The target is a DUF3888 domain-containing protein from Aspergillus.

Target sequence: MPSVIKEQDFGPVPISEETLAEYYLNVLNEIEEQYHKLPEVAILDFKFKTSSGEVYFEFPFALSATKRTTKEQRKDTFATIIHIMSSQTEWAGLNLHMRLDFKIEPGQ

Starting minibinder: DEEDTREFAKLLIKAVAILAIPLIKRRIKSGSSKEDIQRLLDRVKRSVYGVFGRYGVSEEVTRAFDDIIRILREYVDQ

The predicted pose of the binder on its target:
């Protein structure tokens, strides 16, 4: 299954839902423009780093979608999940680095 | 349509459940109070309800989510 890899630094926690939603929608639009379809799965690896770059916490996570899930629904899922995770008060000031591996179903 | 909305809501619920368990476990191991962890679950519930409201998710699906939150709250209390 073809993969599209994106890496993004979001800067320090907390990160707004609006910022996360805008980022994800833009990535989905880019993928759709290039591949003429949306990804079936997004494999996410979240790294929360100190100011010196040391990884404090890392969490791999998979988001699944179906053909009937709209871009807006996918955007809202991503933003909600990451906002919940990144809004930990004990993590304030940590930098979020994210690696996204989008799995694109072969065309028909 | 209503079937598509139901499918989406179930995917969101699954993702939230998968995320919540490691977050709760980390909080317990770090010594967070039960009240702090319950407040985390309150935030999770509020965020998901916001999405459910935007898409008009049915009471049936919302109740399934409520049941999952109840299970997580009970886990915190043990």
């Amino acid at each position: 299954m073809p993969s599209v890899i994106k890496e993004q630094d979001f800067g320090p926690v907390p990160i707004s839902e609006e910022t996360l939603a805008e980022y994800y929608l833009n990535v989905l639009n880019e993928i759709e423009e290039q591949y003429h379809k949306l990804p079936e799965v997004a494999i996410l690896d979240f790294k929360f780093k100190t100011s010196s770059g040391e990884v404090y916490f890392e969490f791999p996570f998979a988001l699944s979608a179906t053909k009937r899930t709209t871009k807006e629904q996918r955007k809202d899922t991503f933003a909600t999940i990451i906002h919940i995770m990144s809004s930990q008060t004990e993590w304030a000031g940590l930098n979020l680095h994210m690696r996204l591996d989008f799995k694109i179903e072969p065309g028909q | 349509d209503e079937e598509d909305t139901r499918e989406f809501a179930k995917l969101l619920i699954k993702a939230v459940a998968i995320l919540a368990i490691p977050l709760i476990k980390r909080r317990i191991k770090s010594g967070s109070s039960k009240e702090d962890i319950q407040r985390l679950l309150d935030r999770v519930k509020r965020s998901v309800y916001g999405v459910f409201g935007r898409y008009g998710v049915s009471e049936e699906v919302t109740r399934a989510f409520d049941d999952i939150i109840r299970i997580l709250r009970e886990y915190v209390d043990q």

All structures and binding outcomes here were computed, not measured.

## Round 1

The binder received Glu7Asp/Leu11Phe/Arg54Asn. Glu7 and Leu11 had only grazed the target around Thr66, while Arg54 formed a salt bridge with target Asp76. The variant ranked far lower than the starting design, which remained the incumbent. Asp7 paired with target Arg68, though binder Asp1 stopped doing so, and Phe11 reached target Leu63, Ser64 and Thr77. Asn54 held nothing steadily, so the lost Asp76 bridge may have outweighed the gains.

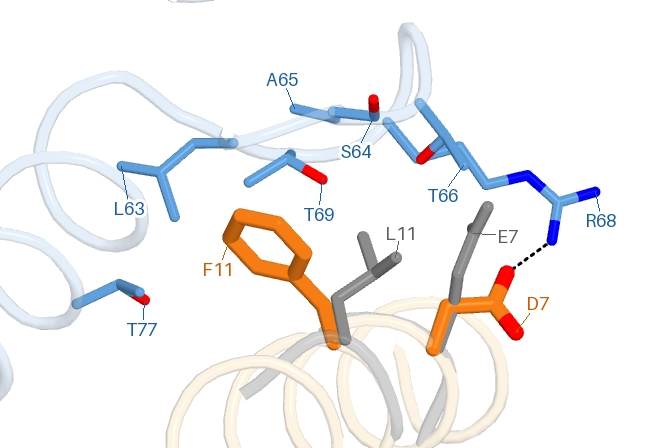
Leu11Phe and Glu7Asp near target Leu63, Ser64, Arg68 and Thr77, with old side chains gray, new ones orange and target residues blue. Here and below, any dashes link polar atoms that lie close in one sampled model; the discussion ignores those that don't recur across predictions.

## Round 2

Phe8His/Leu19Phe/Arg26Trp altered the binder's first helix, where Phe8 lay against target Gln73, Leu19 against Phe59, Ile81, Ile84 and Met85, and Arg26 against Phe57 and Trp91. The set was computed to be strongly unfavorable, and the binder could not be placed reliably. A ring at 19 may have crowded that hydrophobic patch.

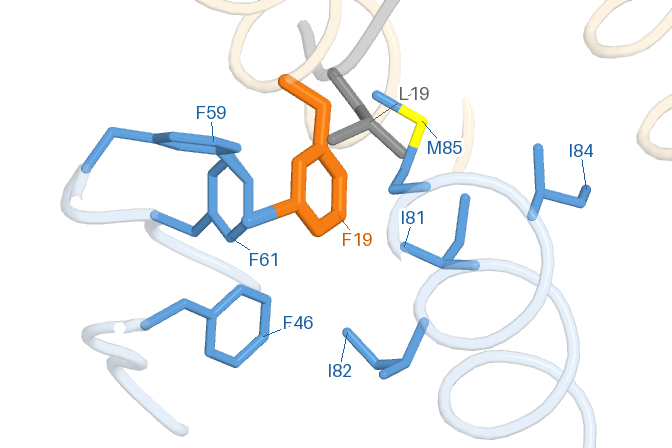
Leu19Phe among target Phe59, Phe61, Ile81, Ile84 and Met85.

## Round 3

Next came Phe8Gln/Arg43Glu/Val44Trp. Phe8 had covered target Gln73; on the binder's second helix, Arg43 brushed target Ser87 and Val44 rested on Ile84. This design ranked much lower, with no dependable binding geometry. Tryptophan was plausibly too large for the space beside Ile84.

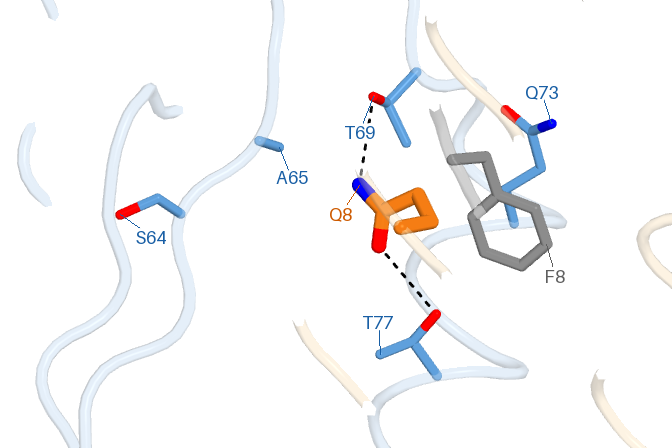
Phe8Gln near target Thr69, Gln73 and Thr77.

## Round 4

Leu40Met/Arg54Trp replaced a leucine at the fringe of target Gln88 and the arginine paired with target Asp76. The pair was computed to be very unfavorable. Its placement was uncertain, but tryptophan could not have supplied a positive charge for Asp76.

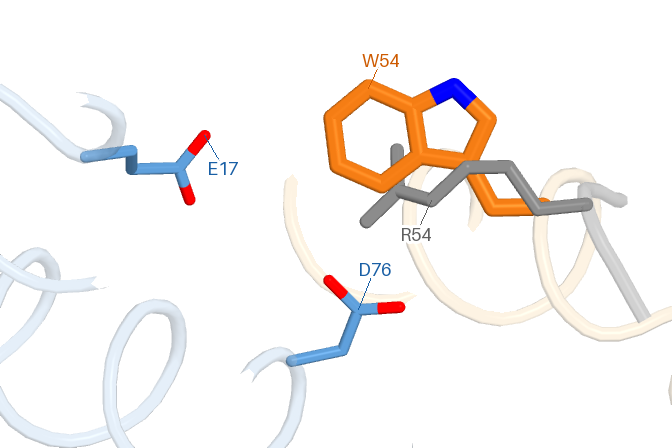
Arg54Trp, laid onto the earlier design's pose, with target Glu17 and Asp76.

## Round 5

Phe8Met/Arg54Lys changed the binder's contacts with target Gln73 and Asp76, respectively. It ranked well below the incumbent, although both contacts survived. Lys54 sat near the like charge of target Lys75, binder Leu19 slipped off target Ile81 and Ile84, and binder Arg27 lost its bridge to target Glu90. These costs apparently exceeded new contacts with target Gln73, Thr77 and Thr80.

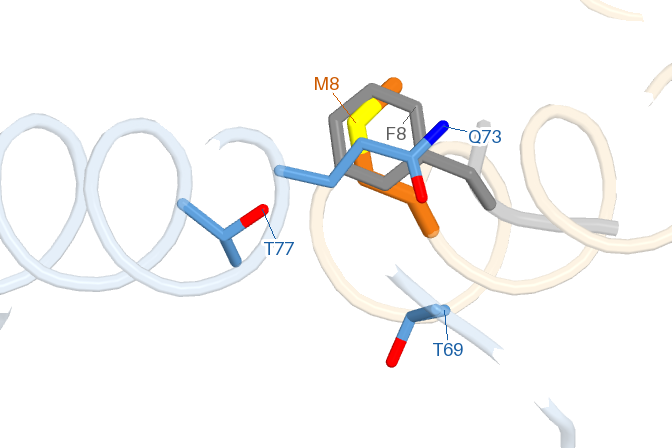
Phe8Met beside target Thr69, Gln73 and Thr77.

## Round 6

In Arg26Asn/Arg27Trp, the first arginine had leaned on target Phe57 and Trp91, while the second hydrogen-bonded to target Gln88 and paired with Glu90. The exchange was computed to be highly unfavorable. Asn26 kept only Phe57 and Trp27 only Gln88, while binder Leu19 left target Ile84. Thinner coverage probably hurt, despite a new bridge from binder Glu3 to target Arg68.

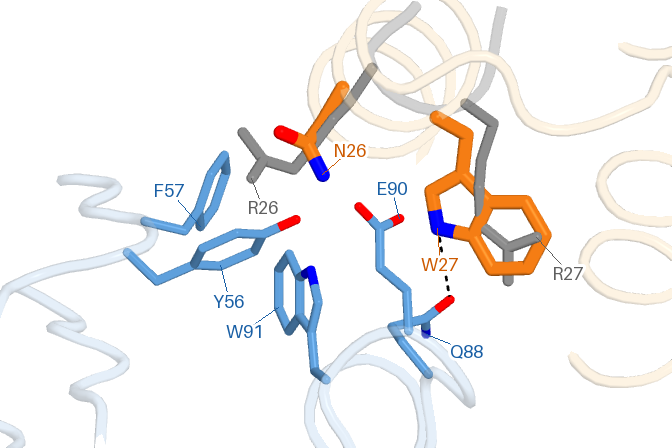
Arg27Trp and Arg26Asn near target Phe57, Gln88, Glu90 and Trp91.

## Round 7

Ala15Pro/Ile18Ala affected first-helix residues touching target Ile81 and Phe61, respectively. The result ranked far lower. Pro15 added target Leu63, but Ala18 no longer reached Phe61, and binder Leu19 again lost target Ile84. Proline, lacking a backbone amide hydrogen, may also have strained the helix.

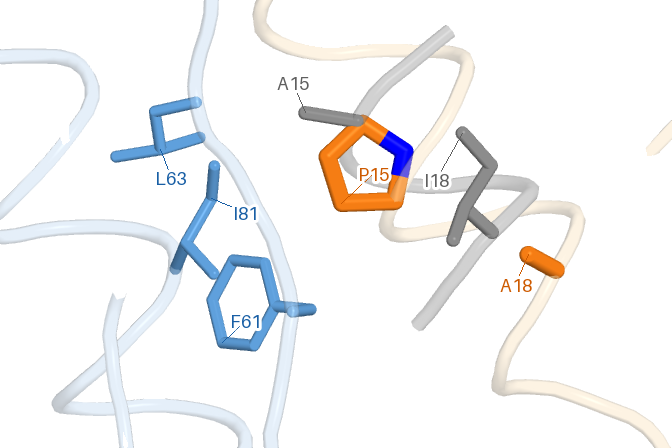
Ala15Pro and Ile18Ala with target Phe61, Leu63 and Ile81.

## Round 8

Binder Asp4 had formed a salt bridge with target Arg68, and Leu23 had nestled against target Met85 and Trp91. Asp4Ile/Leu23Phe was computed to be markedly unfavorable, yielding no trustworthy complex. The missing charge or the bulkier ring could have been responsible.

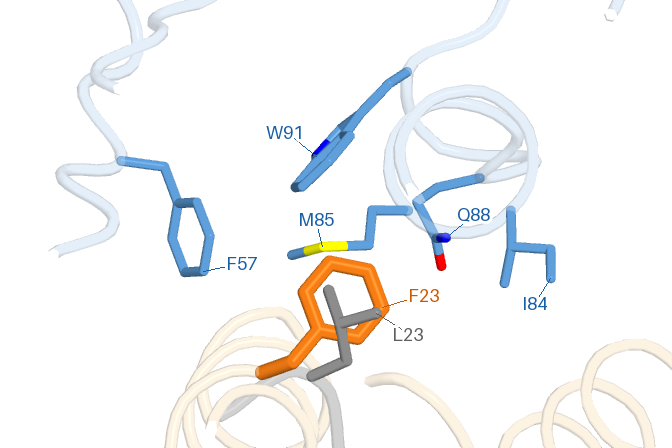
Leu23Phe near target Met85, Gln88 and Trp91.

## Round 9

Asp4Gln/Leu11His/Tyr55Ser changed the partner of target Arg68, a peripheral leucine, and a second-helix tyrosine. Tyr55 had lain against target Gln73 and Asp76, hydrogen-bonding to Asp76 and the backbone of Glu72 and Gln73. The variant ranked much lower and its position was unresolved. Serine was probably too short to replace that network.

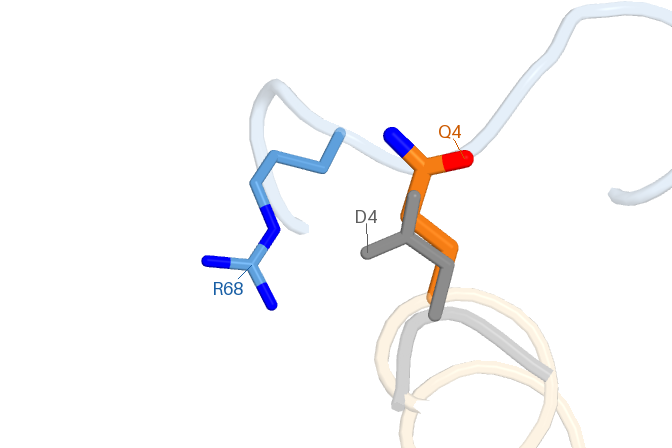
Asp4Gln beside target Arg68.

## Round 10

Glu7Gly/Arg26Lys/Leu40Glu replaced two residues with marginal contacts, plus the arginine lying on target Phe57 and Trp91. Together they were computed to be strongly unfavorable, and no reliable arrangement emerged. Glycine may have loosened the helix, and lysine lacks arginine's flat group for lying against rings.

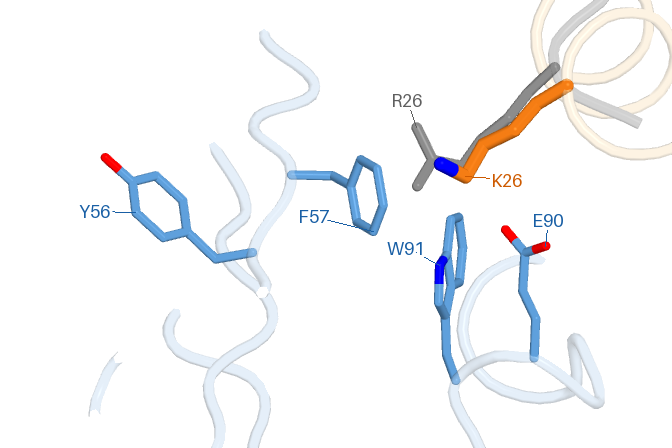
Arg26Lys near target Phe57, Glu90 and Trp91.

## Round 11

Phe8Met/Gly53Lys changed the ring against target Gln73 and a second-helix glycine with no consistent target contact. The design ranked far below the incumbent. With its docking uncertain, the contacts offered no explanation.

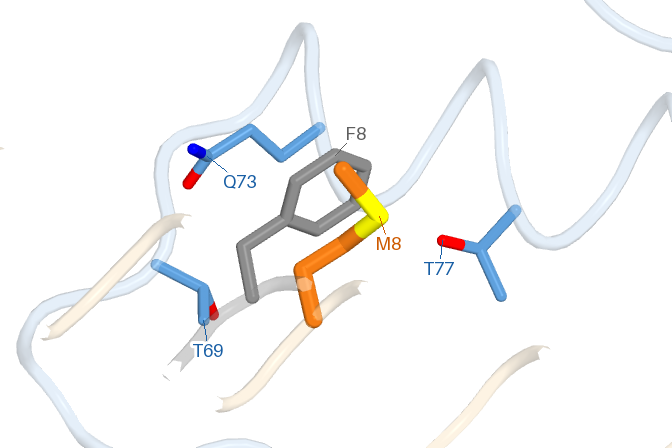
Phe8Met with target Thr69, Gln73 and Thr77.

## Round 12

Phe8Gln/Leu12His substituted residues one helical turn apart, which had met target Gln73 and Thr77, respectively. This was computed to be very unfavorable, without a credible bound position. Making both polar may have weakened the helix's hydrophobic face.

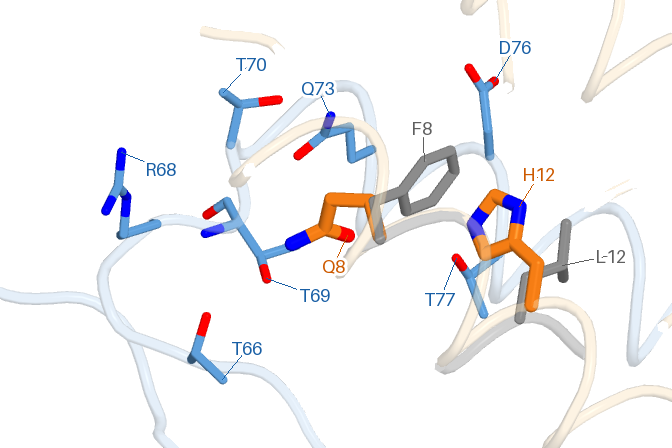
Phe8Gln and Leu12His, laid onto the earlier design's pose, near target Gln73, Asp76 and Thr77.

## Round 13

Before Ile18Val/Arg26Tyr/Leu40Ala, Ile18 had contacted target Phe61, Arg26 had lain on Phe57 and Trp91, and Leu40 had skimmed Gln88. The combination ranked much lower. Val18 scarcely reached Phe61, Tyr26 traded Phe57 for Glu90, and Ala40 lost touch. Binder Phe8 gained target Thr77 but Leu19 lost Ile84, suggesting a poorer central fit.

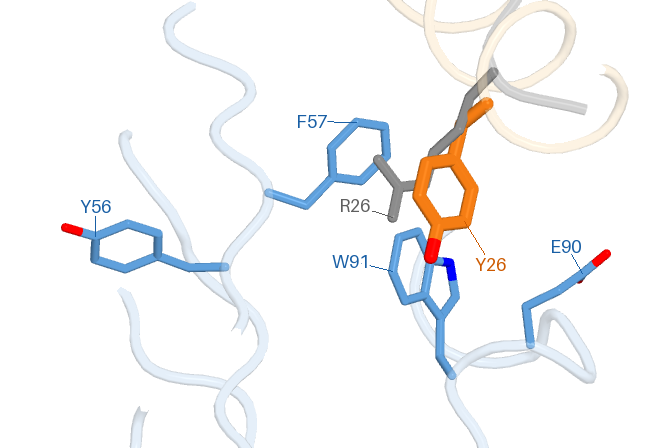
Arg26Tyr near target Phe57, Glu90 and Trp91.

## Round 14

Leu19Ile/Leu23Ile/Arg27Met ran along the first helix. Leu19 had touched target Phe59, Ile81, Ile84 and Met85, Leu23 had met Met85 and Trp91, and Arg27 had engaged Gln88 and Glu90. The variant ranked higher and became the incumbent.

Ile19 now contacted target Phe61, Ile81 and Ile84, Ile23 met Phe59, Met85 and Gln88, and Met27 lay against Gln88. Binder Leu12, Val16 and Arg43 gained target Thr80, Ile84 and Ser87, respectively, while Asp1, Ala15 and Ile18 lost contacts. The branched isoleucines may have seated the helix better, though no mutation was tested alone.

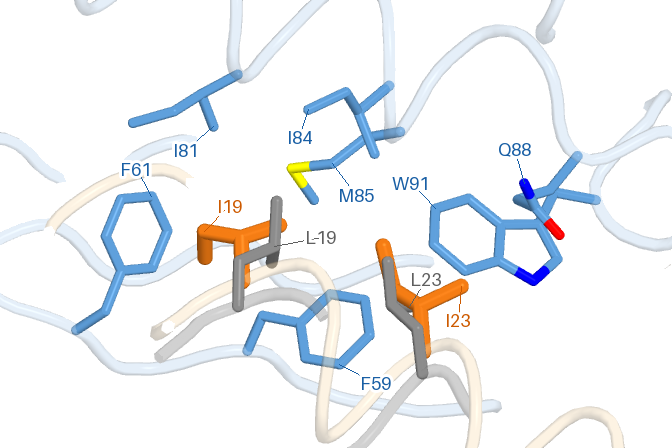
Leu19Ile and Leu23Ile among target Phe59, Phe61, Ile81, Ile84 and Met85.

## Round 15

Phe8Val/Leu40Thr was made on the new incumbent, where Phe8 still covered target Gln73 and Leu40 lightly touched Ile84, Ser87 and Gln88. It was computed to be highly unfavorable, and the binder's placement became doubtful. As with earlier replacements of Phe8, losing the large hydrophobic ring was a possible cause.

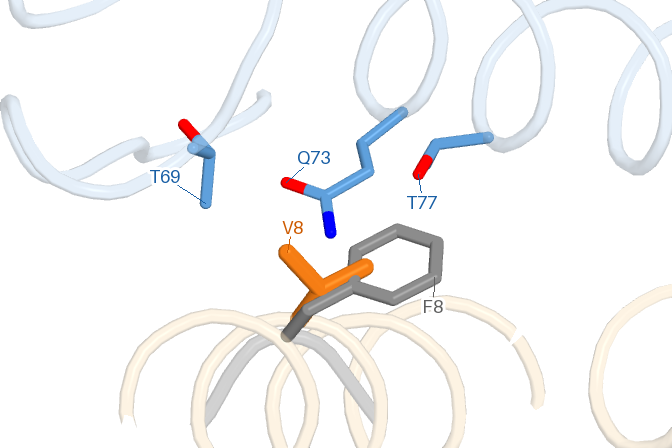
Phe8Val, laid onto the earlier design's pose, near target Thr69, Gln73 and Thr77.

## Round 16

Glu7Ala/Ile19Leu/Arg43Asn changed a glutamate grazing target Thr66, the isoleucine against Phe61, Ile81 and Ile84, and the arginine on Ser87. It ranked far lower. Ala7 and Asn43 made no lasting contact, and Leu19 gained target Phe59 and Met85 but lost Ile84. Binder Ile18 recovered target Phe61 while Leu12 left Thr80. A weaker hold on the target helix carrying Thr80, Ile84 and Ser87 was a likely cause.

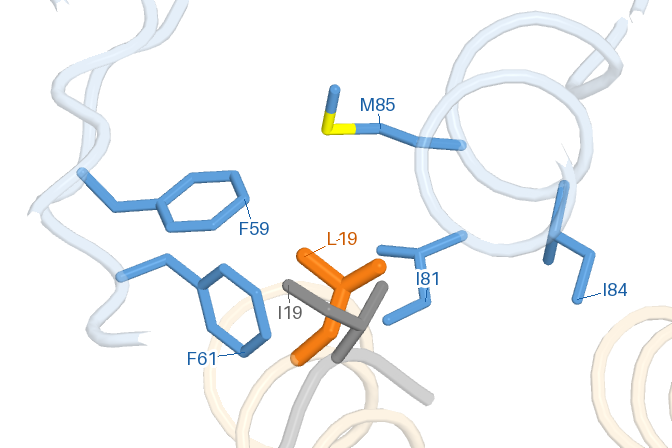
Ile19Leu among target Phe59, Phe61, Ile81, Ile84 and Met85.

## Round 17

Glu7Val/Val44Ala replaced the glutamate near target Thr66 and the valine against Ile84. The pair was computed to be favorable and was carried forward. Val7 remained peripheral and Ala44 still met Ile84. Binder Glu3 settled against target Arg68, while binder Arg43 gained a salt bridge to target Glu17 and a hydrogen bond to the His83 backbone. The smaller alanine may have let the second helix approach more closely, though its effect was not isolated.

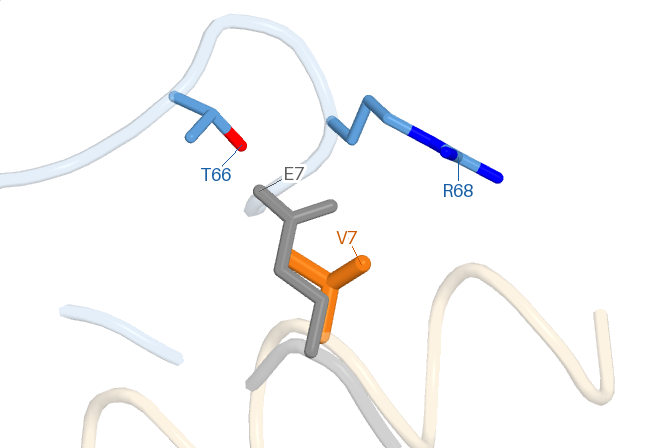
Glu7Val near target Thr66 and Arg68.

## The final design

The best design carried Glu7Val/Leu19Ile/Leu23Ile/Arg27Met/Val44Ala and ranked far higher than the start, with a confidently predicted interface.

Final sequence: DEEDTRVFAKLLIKAVAIIAIPIIKRMIKSGSSKEDIQRLLDRAKRSVYGVFGRYGVSEEVTRAFDDIIRILREYVDQ

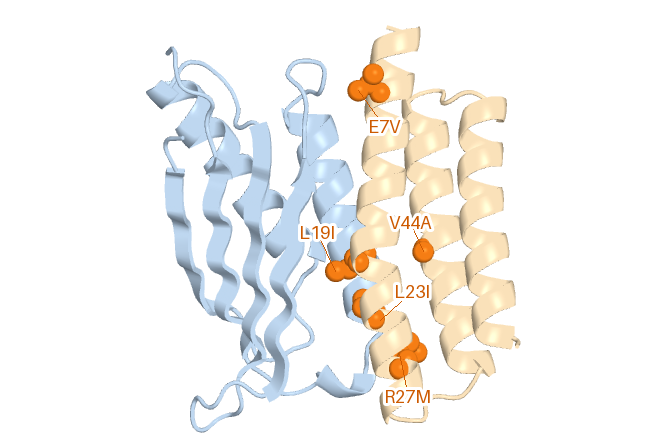
The final complex, with the target pale blue, the binder pale orange and side chains differing from the start as orange spheres.

## What the target wants

Because mutations always came in groups, preferences at single positions remained inferences. The predictions favored a medium-sized aliphatic core: binder Leu12, Val16, Ile19, Pro22 and Ile23 covering target Phe59, Phe61, Thr77, Thr80, Ile81, Ile84 and Met85, with a small residue at binder position 44. Target Ile84 looked especially important, since binder residue 19 lost it in several lower-ranked variants.

Around that core, the predictions favored binder Phe8 and Tyr55 against target Gln73, Met27 against Gln88, and complementary charges. In the final model, binder Glu3 and Asp4 paired with target Arg68, binder Arg26 with target Glu90 while resting on Phe57, and binder Arg43 with target Glu17 while hydrogen-bonding to His83 and Ser86. Binder Arg54 paired with target Asp76, which also accepted a hydrogen bond from Tyr55.

The changes to avoid, on these predictions, were aromatic rings at binder positions 19, 23 or 44, proline at 15, shortening Ile18 or Tyr55, and replacing Asp4, Phe8, Arg26, Arg43 or Arg54. Even variants that kept the positive charge with lysine at 26 or 54 ranked far lower.